User: The target is a DUF4123 domain-containing protein from Providencia.

Target sequence: MIPKGHLYDLFTLEQIHTTASDKLYLLVNGLQYEKMTGKIIEYKKNLSMPLFLHYPNSKYASAGPWLIDVKCIDNQHLQELREIEQSAPMLSWIVSQEKIDRLALLLASHLYVSLPNNESALFRFYDPRVLNKLGDFLSEQQKSTLTTGVQKWFYVVDNQMKWFKWI

Starting minibinder: MKIDLAVMVKRIFKKFDVDSEELQEVLEKYAGSSGEELLKALAEELKKLSKNDENFEKILEFVEEIIDFIFEFISSEKKQ

Modelled complex:
């Protein structure tokens, strides 16, 4: 039995669940993307944006998390990504009313978390395998904070569609 | 966002039905400590509890893997 949100349902979601203001984005682990596709994600104004915006991690921006508007991806490449994600999780899907610049800033604001004793850490929520574990470990308030500006957030792991947020 | 690693470990223990007063005392004592200090204290207490019990050793390995998988530690007086 194919779970809701399988590959074919993604195109249905784009066509059925969007209001005029809703946009569909990919959040992509750039290092894994390069490993699986042989391609490096490039900046495109209004269409793709790295989340490592500032020094020191900005020098590694290509290998870090990227936000990509699905409309800038042709259907053949989108199909290739959907096939890859079933065997090698490297991306998650976000439905949001925010423009890419604003959504990138919202998500990037959560990349660096404060820990006790003056420690900080890179929070790897952009890896769908990490995202898959967060429902067990974040409080509801932490989930709400992480998903500010996000209406739906879903991904494929173990050949099953899963969701982190679904409004 | 502020993350309390002790709270995360409590949730991991609950998911695996780990119910030990000794481990809860470690989590309370090391709340607010560095992640390294917390994990070291948990490892020491688990050694005491898991003398011939492989389940506790596997649980500690799992906790360390999850924390290291979710987070990449950036700054500390102790090496990241």
């Amino acid at each position: 039995m194919i779970p809701k949100g399988h590959l074919y349902d993604l195109f249905t979601l784009e066509q059925i669940h969007t209001t005029a203001s809703d946009k569909l984005y990919l959040l992509v682990n750039g290092l894994q993307y390069e490993k699986m596709t042989g391609k490096i994600i490039e900046y495109k104004k209004n269409l793709s944006m790295p989340l490592f915006l500032h020094y020191p991690n900005s020098k590694y921006a290509s290998a870090g998390p990227w936000l990509i508007d699905v409309k800038c991806i042709d259907n053949q490449h989108l199909q290739e990504l959907r096939e890859i994600e079933q065997s090698a999780p490297m991306l998650s899907w976000i439905v949001s009313q925010e423009k890419i610049d604003r959504l990138a800033l919202l998500l990037a604001s959560h990349l660096y978390v404060s820990l006790p004793n003056n420690e900080s850490a890179l929070f790897r929520f952009y890896d769908p395998r990490v995202l898959n574990k967060l429902g067990d470990f974040l409080s509801e308030q932490q989930k709400s904070t992480l998903t500010t500006g996000v209406q739906k957030w879903f991904y494929v792991v173990d050949n099953q569609m899963k969701w982190f947020k679904w409004i | 966002m502020k993350i309390d690693l002790a709270v995360m470990v409590k949730r991991i223990f609950k998911k695996f039905d780990v119910d030990s007063e000794e481990l809860q005392e470690v989590l309370e004592k090391y709340a607010g400590s560095s992640g390294e200090e917390l994990l070291k204290a948990l490892a020491e207490e688990l050694k005491k509890l898991s003398k011939n019990d492989e389940n506790f050793e596997k649980i500690l390995e799992f906790v360390e893997e999850i924390i290291d998988f979710i987070f990449e530690f950036i700054s500390s007086e102790k090496k990241q």

All structures and outcomes here are computed predictions, not assay measurements.

Would the binder swap Arg11Leu be preferred over the starting design?

Expert: No, the start is predicted to bind better and remains the parent. Neither version settles into a reliable pose, so contacts cannot explain the cost of losing this helix 1 arginine.

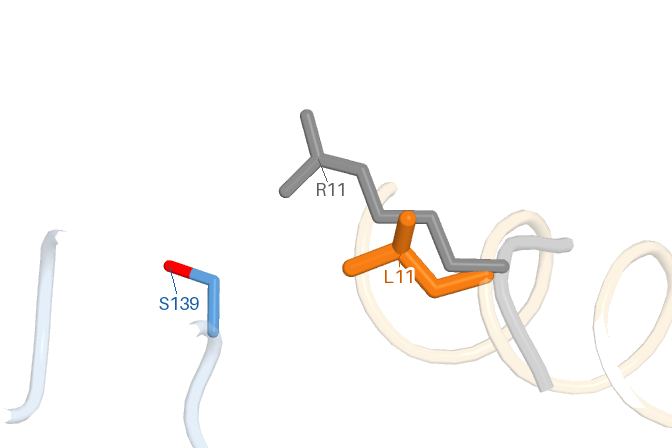
Arg11Leu near target Ser139, with the old binder overlaid on the new pose (old side chain gray, new orange, target residues blue). Dashes in these pictures mark polar contacts in a single prediction; the text follows the consensus of the predictions, so the two can differ.

User: Suppose Ile74Phe/Ser75Glu were present. Would the binder be poorer?

Expert: No, it is predicted to be better, and becomes the parent. A credible pose appears, with the binder's strand residue Phe74 against target Tyr112, Ser120, Ala121 and Leu122, while Glu75 makes no lasting contact. The broad ring plausibly suits this strand surface, though neither swap is tested alone.

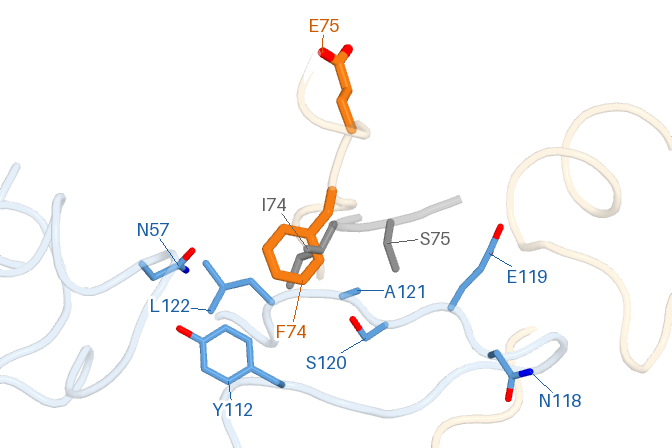
Ile74Phe/Ser75Glu beside target Tyr112, Ser120, Ala121 and Leu122.

User: How would you describe the impact of Ile70Val?

Expert: Negative, by prediction. In binder helix 4, Ile70 nestles against target Phe123, Val130, Leu134 and Phe137, and shares a backbone hydrogen bond with Arg124. With valine the pose becomes uncertain, perhaps because the shorter side chain underfills this hydrophobic patch.

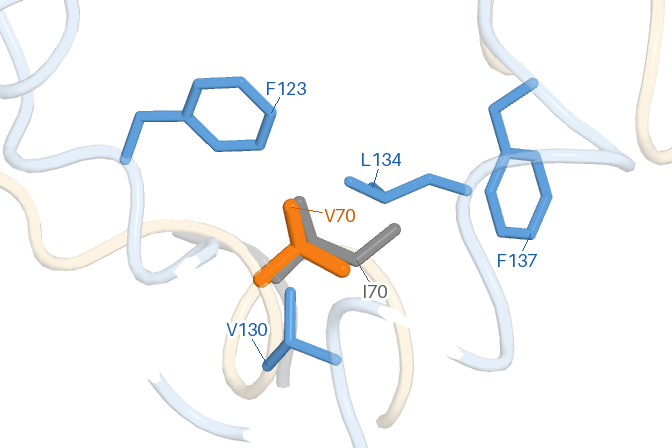
Ile70Val with target Phe123, Val130, Leu134 and Phe137.

User: With Met1Arg/Lys15His/Phe69Tyr, does the binder hold on any differently?

Expert: Yes, it is predicted to lose much of its hold, and no dependable pose remains. In the parent, Met1 rests against target Phe123, Gln142 and Leu146, Lys15 forms a salt bridge with Asp136, and Phe69 lies along Arg129, Val130 and Lys133. Adding charge at a largely greasy site or weakening the bridge could hurt, but the swaps cannot be separated.

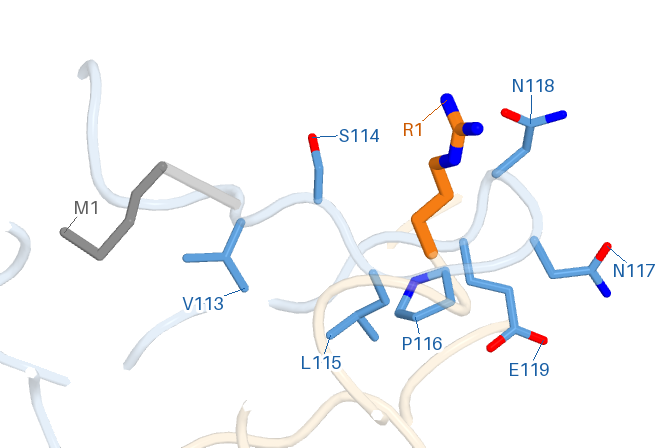
Met1Arg overlaid on the parent's pose, near target Val113 through Glu119.

User: What is the expected affinity change for Phe69Ser?

Expert: A predicted increase, making this the parent. Serine keeps the backbone hydrogen bond to target Arg124 and trades the ring's packing for a hydrogen bond to Lys133. Binder Lys15 also gains contact with target Phe137. A small polar residue may fit better beside these charged side chains.

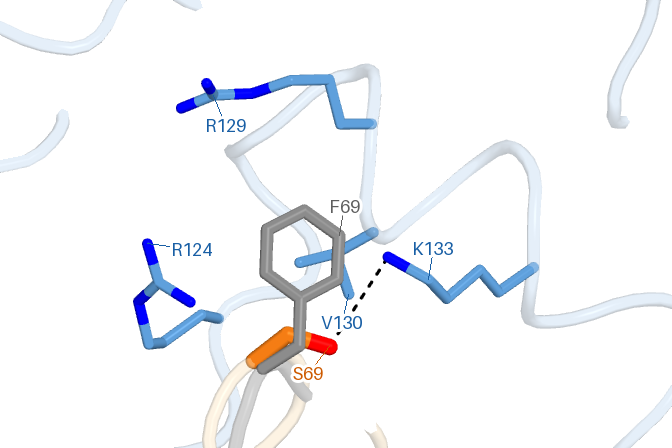
Phe69Ser with target Arg124, Arg129, Val130 and Lys133.

User: Does Phe71Trp/Phe74Gln push affinity up or down?

Expert: Sharply down, the predictions say. Trp71 retains Phe71's contacts with target Ala121 and Phe123 but loses Val113. Gln74 gains a backbone hydrogen bond with Ser120 but gives up Tyr112 and Leu122, and binder Leu5 leaves target Leu115. Reduced nonpolar packing is a plausible cause.

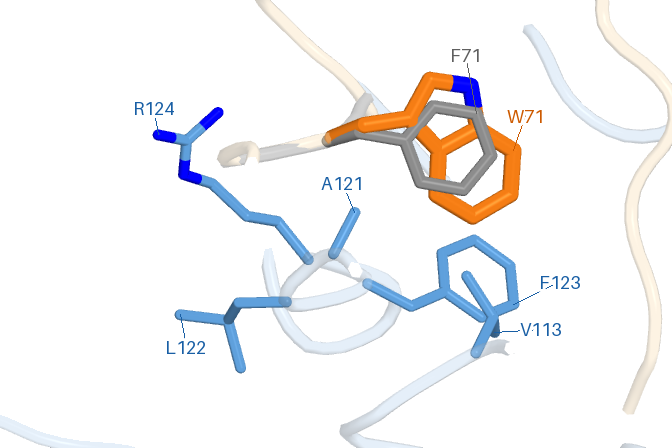
Phe71Trp with target Val113 and Ala121 through Arg124.

User: Would Ser33Lys/Gly35Ala/Ser76Val/Glu77Leu be preferred over the parent?

Expert: Yes, it is predicted to bind better, and all four swaps carry forward. The contacts do not show why. Binder position 33 only grazes target Pro116 either way, Ala35 loses glycine's backbone hydrogen bond to Glu119, and positions 76 and 77 have no stable contact before or after.

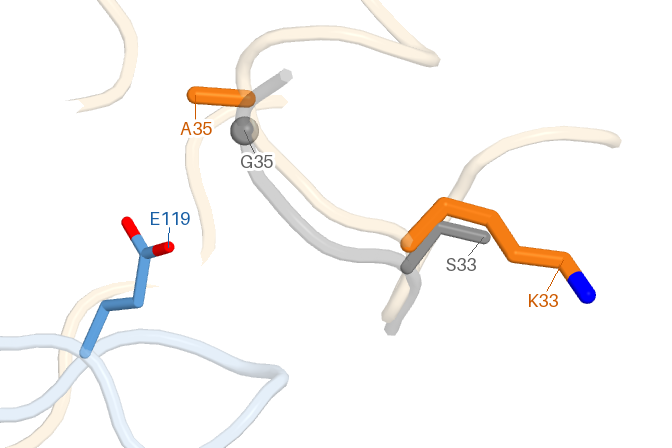
Gly35Ala and Ser33Lys, with target Glu119.

User: Suppose we add Glu45Ala/Phe71Glu. Does the binder get poorer?

Expert: No, the prediction improves, giving a new parent. Position 45, in binder helix 3, stays off the interface. Glu71 gives up the ring's contacts with target Val113, Ala121 and Phe123 and makes a backbone hydrogen bond to Arg124. The pose shifts, bringing binder Ile12 onto target Asp136 and Ser69 onto Phe137, so the gain may reflect the whole rearrangement.

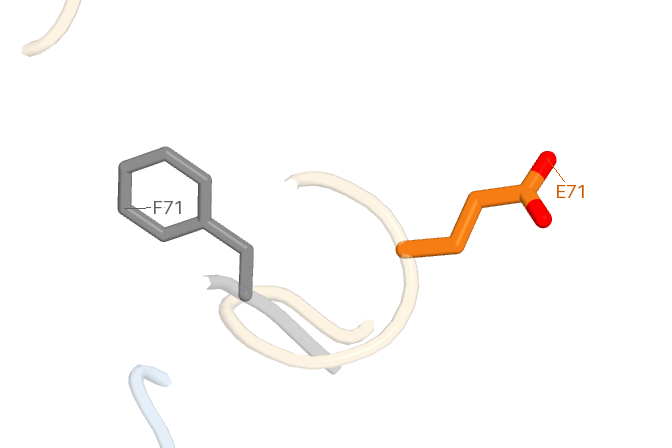
Phe71Glu with the old binder overlaid on the new pose and no target residue close enough to draw.

User: What impact does Lys2Arg/Arg11Trp/Phe73His have?

Expert: Most likely a strongly negative one, with no trustworthy pose predicted. In the parent, Lys2 makes a backbone hydrogen bond to target Gln142, Arg11 bonds to Phe137's backbone, and Phe73 sits among Val130, Lys133, Leu134 and Phe137. Polar histidine may suit that mostly hydrophobic pocket poorly, though the other swaps could contribute.

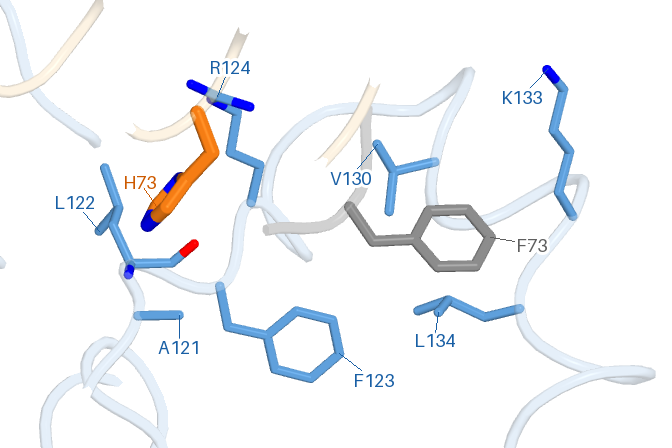
Phe73His overlaid on the parent's pose, with target Phe123, Val130, Lys133 and Leu134.

User: Does Val26Ala/Glu54Lys/Phe62Thr change the binder's hold?

Expert: Yes, it is predicted to hold on better and becomes the parent. These positions, in helix 2, a loop and helix 4, have no sustained target contact before or after, so the effect seems indirect. Elsewhere, binder Leu5 regains target Leu115, Ala35 makes a backbone hydrogen bond to Glu119, and Glu65 forms a salt bridge with Lys133, although Arg11 and Val76 lose some packing.

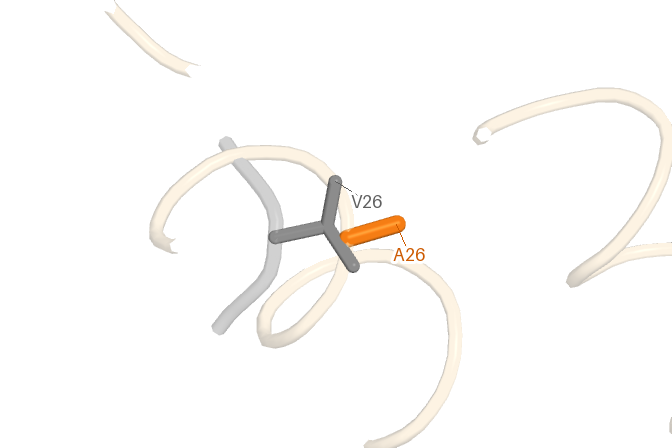
Val26Ala, with no target residue close enough to draw.

User: What affinity change is expected from Ile12Lys?

Expert: A large predicted decrease. Ile12, in binder helix 1, leans on target Asp136 and Phe137. Lysine forms a salt bridge with Asp136 but loses Phe137. The pose shifts, and binder Arg11 loses its hydrogen bond to that residue's backbone. The charge pair apparently cannot replace the hydrophobic fit.

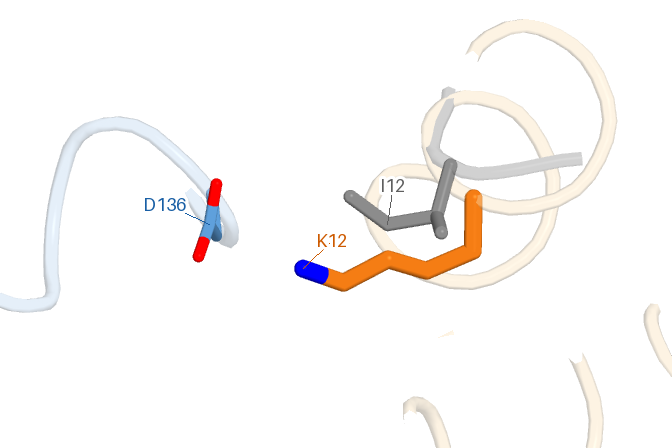
Ile12Lys near target Asp136, with the old binder overlaid on the new pose.

User: Does Gly32Lys move affinity up or down?

Expert: Far down in the prediction, and the pose is no longer well defined. The binder's loop residue Gly32 merely brushes target Pro116 and Asn117, so lost contacts explain little. The loop may need glycine's flexibility or small size.

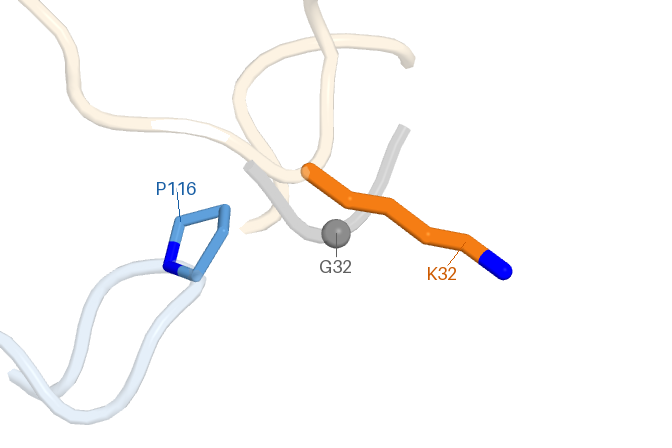
Gly32Lys near target Pro116.

User: Would Ile12Lys/Glu65Asp/Ile67Val be preferred over the parent?

Expert: No, the parent is predicted to bind far better. The pose shifts, Lys12 hardly reaches target Asp136, and the shorter Asp65 loses the salt bridge to Lys133. Position 67 stays off the interface. Since Ile12Lys is costly alone, the other swaps' share is unclear.

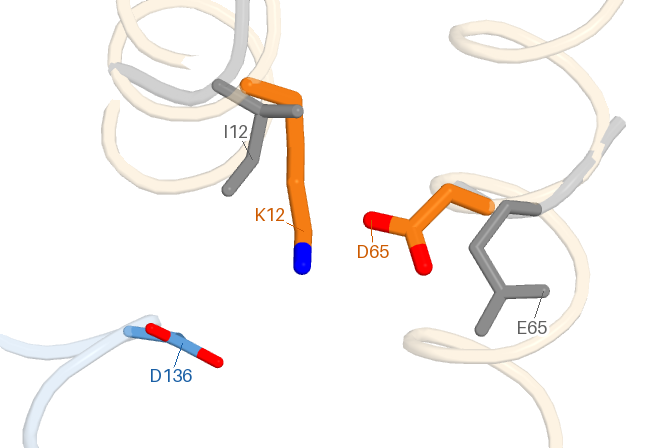
Ile12Lys and Glu65Asp, with target Asp136 and the old binder overlaid on the new pose.

User: Suppose Lys10Arg/Ile12Lys were present. Would binding be poorer?

Expert: Yes, it is predicted to be much poorer. Binder position 10 has no regular target contact with either residue, and Lys12 only skims target Asp136. The pose shifts again, and binder Ile3 and Leu5 leave target Leu115, reinforcing the case against lysine at 12.

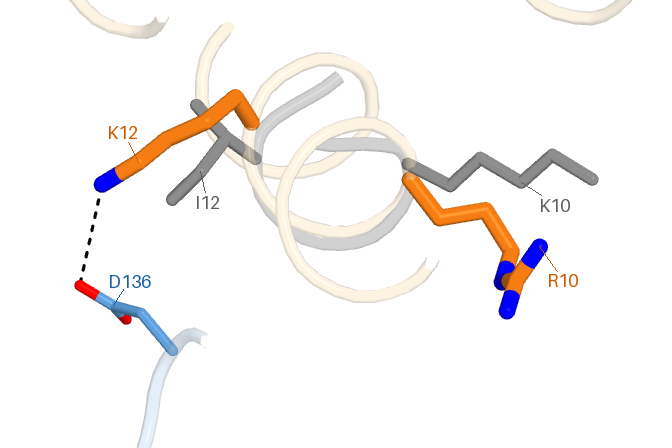
Ile12Lys and Lys10Arg, with target Asp136 and the old binder overlaid on the new pose.

User: How would you describe the impact of Gly32Lys/Ser50Ala?

Expert: Strongly negative, by prediction, with no convincing pose. The binder's loop residue Ser50 lies off the interface in the parent, and alanine there does not offset replacing Gly32 beside target Pro116.

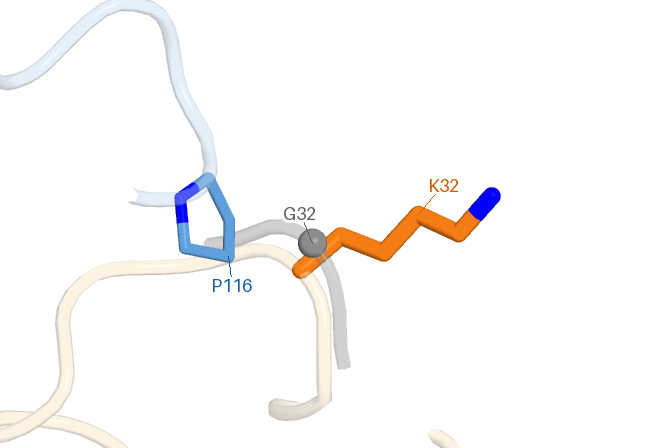
Gly32Lys overlaid on the parent's pose, near target Pro116.

User: With Ile12Leu/Phe73Asn, does the binder hold on differently?

Expert: Yes, its predicted hold is far weaker and its placement uncertain. Both original residues contact target Phe137. Leucine keeps the hydrophobicity but changes the shape, while small, polar asparagine probably leaves Phe73's pocket underfilled. Neither swap is isolated.

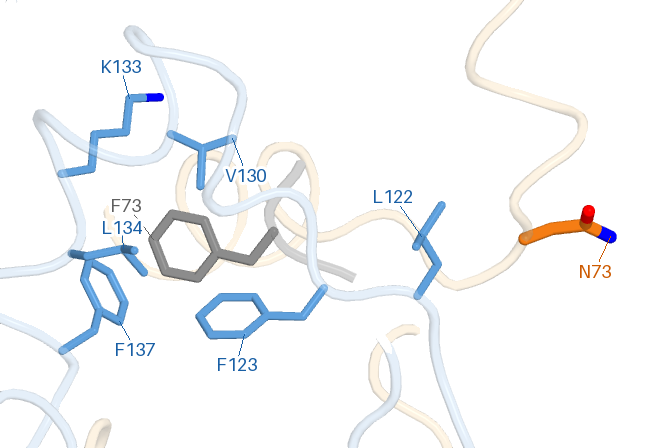
Phe73Asn overlaid on the parent's pose, with target Phe123, Val130, Leu134 and Phe137.

User: What is the expected affinity change for Phe16Lys/Gly32Asn?

Expert: A large predicted decrease. Lys16 loses Phe16's faint contact with target Asp136, while Asn32 still grazes Pro116 and Asn117. Farther away, binder Glu65 loses its salt bridge to target Lys133, and Glu71 and Glu75 lose their links to Arg124. Either swap might disturb the binder's shape.

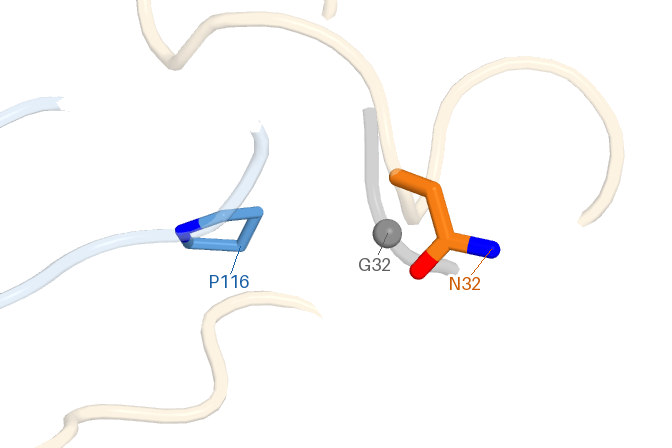
Gly32Asn near target Pro116.

User: Which design is best overall?

Expert: The one completed by Val26Ala/Glu54Lys/Phe62Thr. It also carries Ser33Lys, Gly35Ala, Glu45Ala, Phe69Ser, Phe71Glu, Ile74Phe, Ser75Glu, Ser76Val and Glu77Leu. It is predicted to bind far better than the start, with a confidently modelled interface.

Its sequence: MKIDLAVMVKRIFKKFDVDSEELQEALEKYAGKSAEELLKALAEALKKLSKNDKNFEKILETVEEIIDSIEEFFEVLKKQ

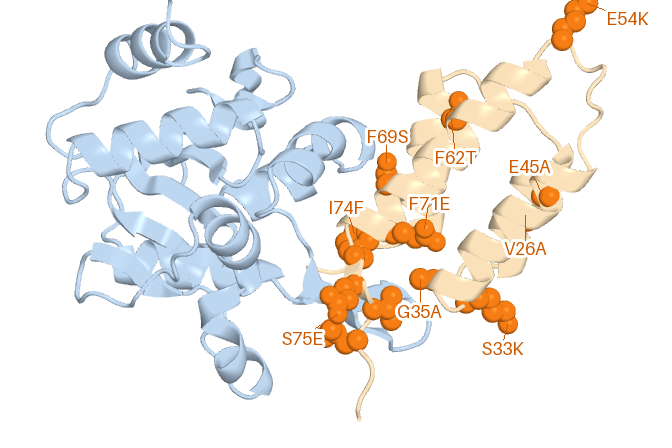
The whole final complex, target pale blue and binder pale orange, with side chains that differ from the start as orange spheres.

User: What does this target want from a binder?

Expert: The predictions favor hydrophobic side chains on two neighboring surfaces. On the target's helical side, binder Phe73 fills the pocket by Val130, Leu134 and Phe137, with Met8 and Ile12 also meeting Phe137. On the strand side, binder Ile3 and Leu5 cover target Leu115. In the final pose, Phe74 lies on Val113, Ala121 and Phe123, and Leu77 on Tyr112, Ser120 and Ala121.

Backbone hydrogen bonds align the chains, joining binder Met1 and Ile3 to target Ser114, Phe73 to Arg124, Glu75 to Leu122, and Leu77 to Ser120. Around them, the predictions favor complementary charges: binder Lys15 for target Asp136, Glu65 and Glu72 for Lys133, and Glu75 for Arg124. They also favor serine over phenylalanine at binder position 69.

They argue against lysine at binder positions 12 and 32, and against shortening Ile70, at least in the earlier pose. Polar replacements for Phe73 or Phe74 also look best avoided, though these appear only alongside other swaps.